The starting design is a 70-residue helical minibinder against the endolytic peptidoglycan transglycosylase RlpA from Tolumonas. All structures and outcomes here are computed predictions, and real binding may differ.

Target: MRFSVTTTVLYRCSRVLLLAALFSACTSQEVSYRMRPTKMTVRTDIGSYSGFQFKEYAGPIVNDEEYARMTPRQRRKMGLLSPVYEAPSQRGNNGYEIDGKYYPIWKDIKEYTAEGLASWYGPGFHGRLTANGEVYDQYAISAAHQSLPLPSFIHVTNLDNGRTLVVRVNDRGPFVGDRLLDLSYGAAARLGIVEDGVVRVKIELINAASPLLLSSRN

Starting design: MIKLPGVTLEEFKEYFEQFFDPNWENYERAREYAIAIFEGRMTVEELKEAVDEGDFRFLLRFFAFVQSFL

The predicted pose of the binder on its target:
């Protein structure tokens, strides 16, 4: 059975809001904030990686209604993200080509919804750089997408189990088959995707540049 | 083919070292294939047949990573 991916891409000039994100005090500190992993596990064999097991998330599952009622502080305590405006990264936001296929970057996109297959990174990437120059932390809640601006926040729904998660897109890919999204291990574990490896998801762009979102400090 | 204008072989090898963990079991084989692609001695179709899907995905991600410097 073929799964149809319906993608609605709306391009609008988005105004850059120079507002504080989690890293708002200094844009140059984005690199220094991403400290080199001090305990990065050295990987010599993905299939025989000793002592490390990729497990599903065993903590409390937060649905959309619960998430919406939480403050950003409560979300952080649960290890969850809150969408914030972040200026486009200097790296990873130019169109590119893989095997003769051109991938545009949707620089001013305001709305985007798609359904398709998601997988997750798998071992071997932890501690390496993403396409926008960040250090991939396999335990963070992050993802790769072909064309969304980096960074972007998306709402991801696992269509098999109904779990949802707000995820930060900071990388490029996947480029195999008709895959829509690659999740970090941490995101995949929370969505219940690790064991199955590939599942159907719905993703929806979150517009974090809204002044109402940024002004809702109460 | 993967087109990387202005990238030298030495720069490409440095990007490979930044992207891949040198302790990865398939590191040396992946490196040889990546260089072959860069030099035009191997096609992406041949690469897809030469490695498993996981390694193929890694190498495509690497080519996108190299282009982030351009």
């Amino acid at each position: 059975m073929r799964f149809s991916v319906t993608t609605t891409v709306l391009y609008r000039c988005s105004r850059v809001l120079l507002l504080a994100a989690l890293f708002s005090a200094c844009t140059s500190q984005e690199v220094s904030y991403r400290m080199r992993p001090t305990k990065m596990t050295v990987r010599t064999d993905i299939g025989s990686y000793s002592g490390f097991q990729f497990k599903e998330y065993a903590g409390p599952i937060v649905n959309d209604e619960e998430y919406a009622r939480m403050t950003p502080r409560q979300r952080r305590k649960m290890g969850l993200l809150s969408p914030v405006y972040e200026a486009p990264s200097q790296r990873g936001n130019n169109g590119y080509e893989i095997d003769g296929k051109y991938y545009p970057i949707w620089k001013d996109i305001k709305e985007y919804t798609a359904e398709g297959l998601a997988s997750w990174y798998g071992p071997g990437f932890h501690g390496r750089l993403t396409a926008n120059g960040e250090v991939y932390d396999q335990y963070a809640i992050s993802a790769a997408h072909q064309s969304l601006p980096l960074p972007s926040f998306i709402h991801v729904t696992n269509l098999d189990n109904g779990r949802t998660l707000v995820v930060r897109v900071n990388d490029r890919g996947p480029f195999v088959g008709d895959r829509l999204l690659d999740l970090s291990y941490g995101a995949a574990a929370r969505l219940g995707i690790v064991e199955d490896g590939v599942v159907r998801v719905k993703i929806e762009l979150i517009n974090a540049a809204s002044p109402l979102l940024l002004s809702s400090r109460n | 083919m993967i087109k990387l204008p202005g990238v030298t072989l030495e720069e490409f090898k440095e990007y490979f070292e930044q992207f891949f963990d040198p302790n990865w079991e398939n590191y040396e084989r992946a490196r040889e294939y990546a260089i072959a692609i860069f030099e035009g001695r191997m096609t992406v179709e041949e690469l897809k047949e030469a490695v498993d899907e996981g390694d193929f995905r890694f190498l495509l991600r690497f080519f996108a990573f190299v282009q982030s410097f351009l």

The binder sits mainly on its fourth helix. Its Arg61 lies against target Tyr121, Phe125 and Phe175 and forms salt bridges with Asp171 and Asp182. One end of that helix covers target Val176 and the other reaches Arg91, while the first helix meets target Phe125 and Arg128. Each variant mutates the best binder so far, the incumbent.

The first variant combines Glu25Asp, Arg61Leu and Phe63Met. Unlike the well-connected Arg61, Glu25 has no steady partner, and Phe63 only grazes target Ile98. Interaction is predicted to be strongly disfavoured, and no reliable pose emerges. Losing arginine's salt bridges is a plausible cause, though the other mutations may contribute.

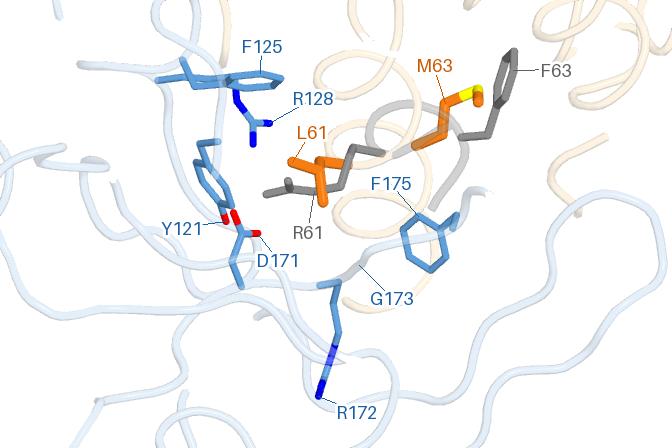
Arg61Leu and Phe63Met near target Tyr121, Phe125 and Asp171, with old side chains gray, new ones orange and target residues blue. The close-ups each come from a single predicted structure, whose polar contacts are dashed; the text goes by what most predictions agree on, which may be fewer bonds.

Phe20Tyr and Phe58Tyr add hydroxyls to rings that brush target Arg128 and rest on Phe125, respectively. Together they have little effect on predicted binding, so the incumbent stays. The pose shifts but both contacts persist, suggesting that the hydroxyls fit without adding much.

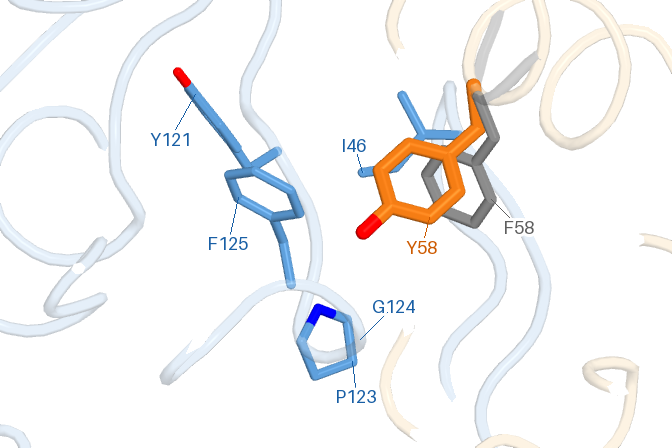
Phe58Tyr near target Tyr121, Pro123 and Phe125.

Phe12Leu, Asn23Arg and Glu25Asp change residues with no lasting target contact. This variant is a weaker predicted binder than the incumbent and cannot be placed with confidence. The contacts do not explain why.

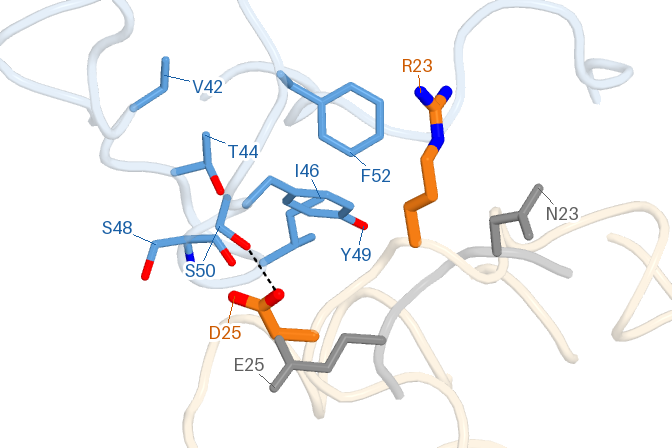
Glu25Asp and Asn23Arg with target Thr44, Ile46 and Tyr49.

Asn23Asp comes with Phe58Tyr and Phe63Ser. Asn23 has no regular partner, Phe58 leans on target Phe125, and Phe63 skims Ile98. The modelled interaction loses strength, leaving the pose uncertain. Since Tyr58 was tolerated earlier, suspicion falls on the new charge at 23 or the lost ring at 63.

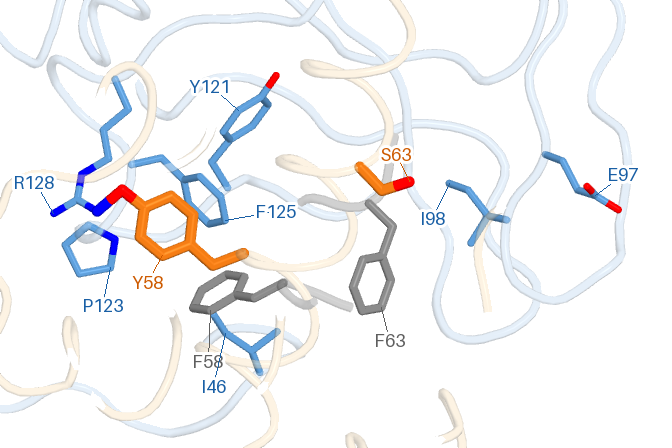
Phe58Tyr and Phe63Ser with target Ile98, Tyr121 and Phe125.

Asp21Asn and Asn23Arg make a binder loop more positive. Of the old pair, only Asp21 touches the target, lightly, at Arg128. Predicted association seems to deteriorate, with no dependable pose. Every variant that replaces Asn23 has fared worse, so it may help shape the loop, but it has not been changed alone.

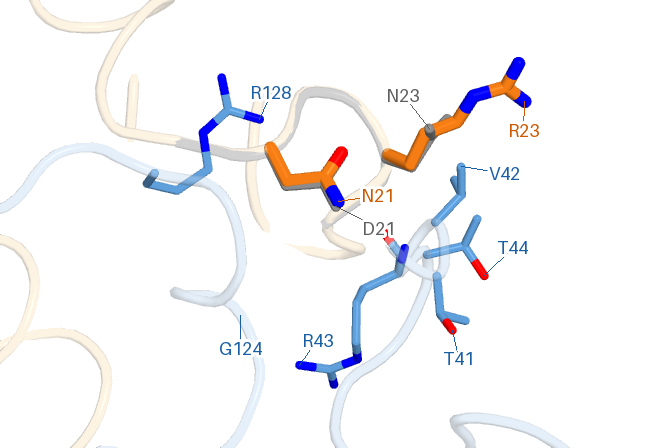
Asp21Asn and Asn23Arg, laid onto the earlier design's pose, with target Thr44, Gly124 and Arg128.

Ala64Gln and Gln67Ser alter two residues lying against target Tyr96. Ala64 also meets target Phe175, and Gln67 hydrogen-bonds to the backbone of Glu97. Interaction is expected to be strongly disfavoured, and the binder finds no convincing position. Glutamine may crowd the aromatic patch, while serine may be too short to keep the bond.

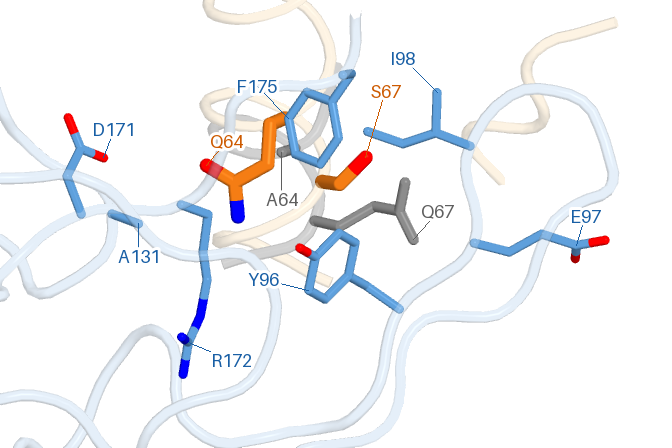
Ala64Gln and Gln67Ser near target Tyr96, Glu97 and Phe175.

Next come Arg57Ser and Phe69Tyr. Arg57 touches target Val176 and bonds to Asp182 and the Trp120 backbone, but sits near the like-charged Arg179. Phe69 rests on target Arg91. The pair greatly improves predicted binding and becomes the incumbent. In a shifted pose, Ser57 keeps the Val176 contact, while Tyr69 hydrogen-bonds to the backbones of target Thr130 and Gly133. Relief of charge repulsion, the new hydroxyl, or both could be responsible.

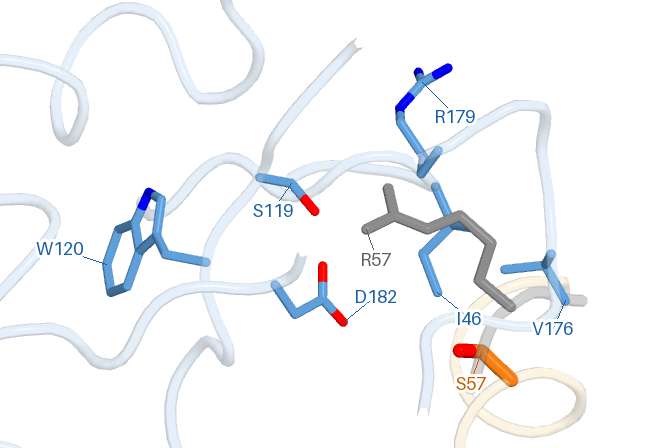
Arg57Ser near target Val176, Arg179 and Asp182.

Asp21Asn, Gly54Met and Phe58His follow. Asp21 brushes target Gly124 and Arg128, Gly54 grazes Ile46 and Tyr49, and Phe58 lies on Phe125. This variant is a much stronger predicted binder, and all three mutations carry forward. The pose moves again: Asn21 meets target Tyr49, His58 stays on Phe125, and Met54 has no steady partner. Binder Arg61 even loses bonds, including its bridge to target Asp182, so the contacts offer no clear explanation.

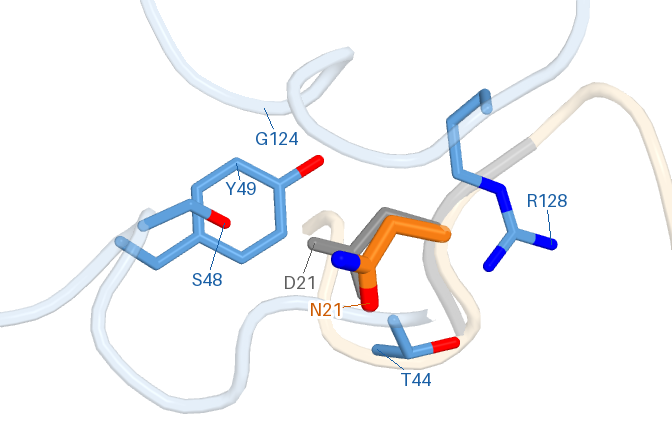
Asp21Asn, with the old binder laid onto the new pose, near target Tyr49, Gly124 and Arg128.

Phe19Trp and His58Phe enlarge two rings that both touch target Phe125. The modelled interaction loses much of its strength. Trp19 adds contacts with target Arg128 and Leu129, but the binder shifts, and the backbones of its Glu17 and Gln18 lose their hydrogen bonds to Arg128. The extra bulk may displace the first helix, though either mutation could be at fault.

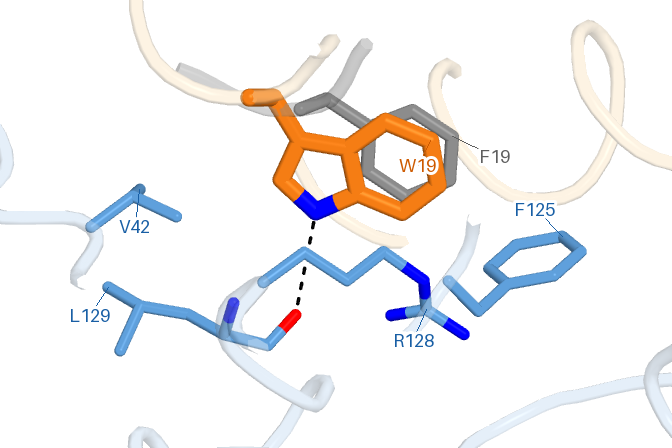
Phe19Trp near target Phe125, Arg128 and Leu129.

Val7Ile, Glu53Pro and Tyr69Gln arrive together. Val7 has no stable contact, Glu53 touches target Val176 and pairs with Arg179, and Tyr69 holds the backbones of Thr130 and Gly133. Predicted association seems to deteriorate sharply. Pro53 loses the salt bridge, and Gln69 bonds to target Arg91 but gives up tyrosine's wider contacts. Both ends of the fourth helix probably loosen.

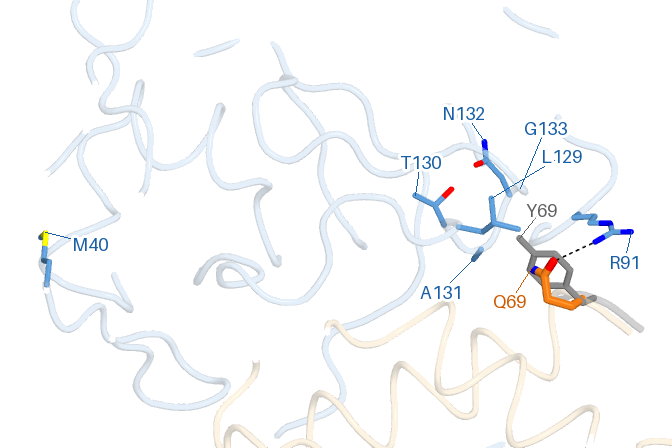
Tyr69Gln near target Arg91, Thr130 and Gly133.

Glu53Tyr and Leu70Tyr replace the partner of target Arg179 and a terminal residue that just reaches Arg91. Interaction is predicted to be strongly disfavoured. The binder adopts a different pose, with Tyr53 hydrogen-bonded to target Arg179 and the Tyr70 backbone to Asn94. A neutral hydroxyl may be a poor substitute for the charge pair.

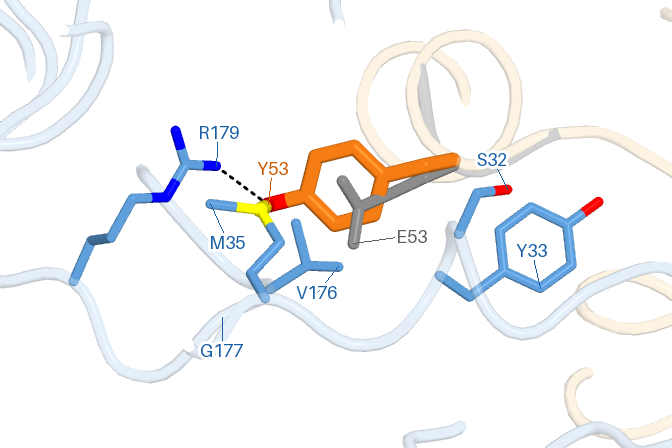
Glu53Tyr, with the old binder laid onto the new pose, near target Val176 and Arg179.

Gly6Asp and Glu10Val accompany Phe19Trp. Gly6 skims target Arg12, Glu10 has no regular partner, and Phe19 rests on Phe125. These mutations greatly impair predicted binding. Neither Asp6 nor Val10 holds a contact. Trp19 again reaches target Arg128, and binder Glu17 again loses its bond there. The repetition suggests that tryptophan is too large, without isolating it.

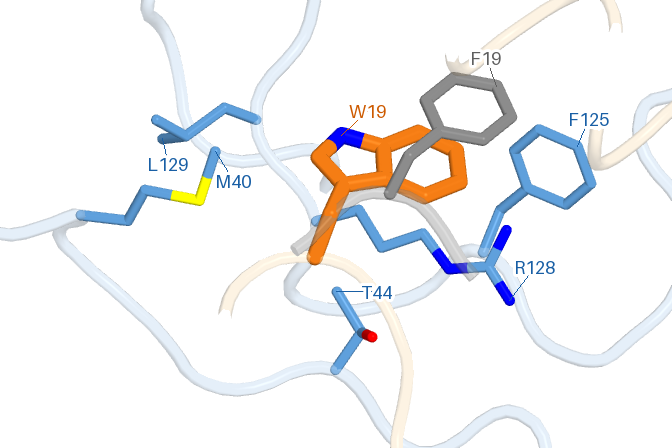
Phe19Trp with target Thr44, Phe125 and Arg128.

Glu11Lys, Glu53Asp and Phe65Tyr change residues touching target Val9, the Val176 and Arg179 patch, and Leu129, respectively. The variant is a much weaker predicted binder. Tyr65 stays on Leu129, but Lys11 and Asp53 lose their contacts as the pose shifts. Aspartate keeps the charge on a shorter side chain, so reach may matter at 53 too.

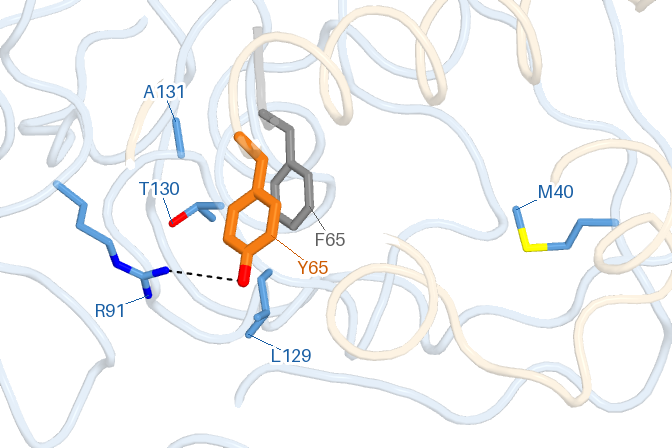
Phe65Tyr near target Leu129, Thr130 and Ala131.

Phe19His changes a ring on target Phe125, while Ile37Val trims a residue with no steady target contact. The modelled interaction gains strength, making this the incumbent. His19 keeps Phe125 and hydrogen-bonds to the backbone of target Leu129. Binder Gln18 and Asn21 gain backbone-to-backbone bonds with target Leu129 and Gly124, although Arg61 loses its bridge to Asp171. A compact polar ring may let the backbones approach, but Val37 could also contribute.

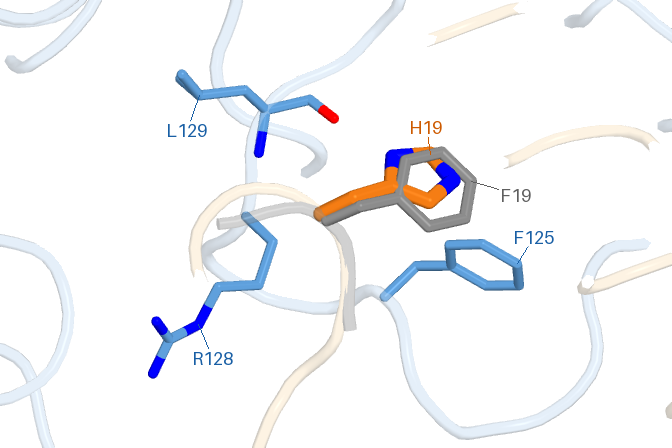
Phe19His, with the old binder laid onto the new pose, near target Phe125, Arg128 and Leu129.

Glu14Arg and Tyr69Glu replace a residue grazing target Ser14 and the ring lying against Arg91, Leu129 and Ala131. Predicted association seems to deteriorate sharply, and no trustworthy pose remains. Glutamate might look like a partner for Arg91, but like glutamine it probably cannot reproduce tyrosine's packing and backbone bonds. The charge reversal at 14 may also hurt.

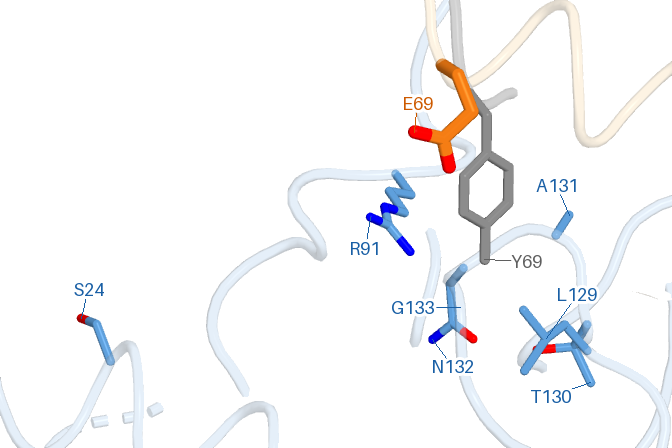
Tyr69Glu near target Arg91, Thr130 and Gly133.

Met1Tyr and Asn21Tyr alter residues whose backbones bond to target Asp99 and Gly124, respectively. Asn21 also bonds to the backbone of target His126. Interaction is expected to be strongly disfavoured. Tyr1 only brushes target Asp99 and Gly100, while Tyr21 keeps His126 and meets Arg128 but loses Gly124. Binder Glu17 and Gln18 lose their backbone bonds too, suggesting that the added bulk disturbs a close fit.

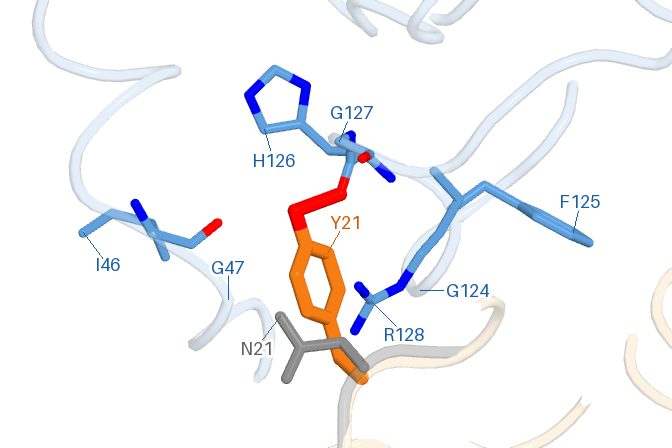
Asn21Tyr, with the old binder laid onto the new pose, near target Gly124, His126 and Arg128.

The best design carries Phe19His, Asp21Asn, Ile37Val, Gly54Met, Arg57Ser, Phe58His and Phe69Tyr. Its predicted binding is far better than the start's, and its interface is modelled with confidence.

Final design: MIKLPGVTLEEFKEYFEQHFNPNWENYERAREYAIAVFEGRMTVEELKEAVDEMDFSHLLRFFAFVQSYL

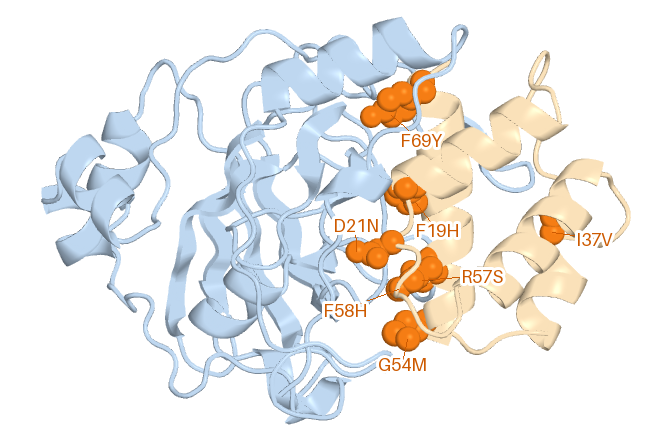
The final complex, with the target pale blue, the binder pale orange and side chains that differ from the start as orange spheres.

For this target, the predictions favor a fourth helix held at both ends. Binder position 53 suits a glutamate long enough to reach target Arg179, and 69 suits a tyrosine that lies against target Arg91 while bonding to the backbones of Thr130 and Gly133. Between them, the best design keeps Arg61 against target Tyr121, Phe125 and Asp182, a small Ala64 against Tyr96 and Phe175, and Gln67 bonded to the Glu97 backbone. A small, neutral residue at binder position 57 appears to suit the area near target Arg179.

Around target Phe125, the predictions favor compact polar side chains that can bond to exposed backbone: histidine at binder positions 19 and 58, and asparagine at 21. They argue against bulkier residues at 19, 21 and 64, and against replacing Glu53, Arg61 or Tyr69. Because every variant combines mutations, each single-position preference remains an inference.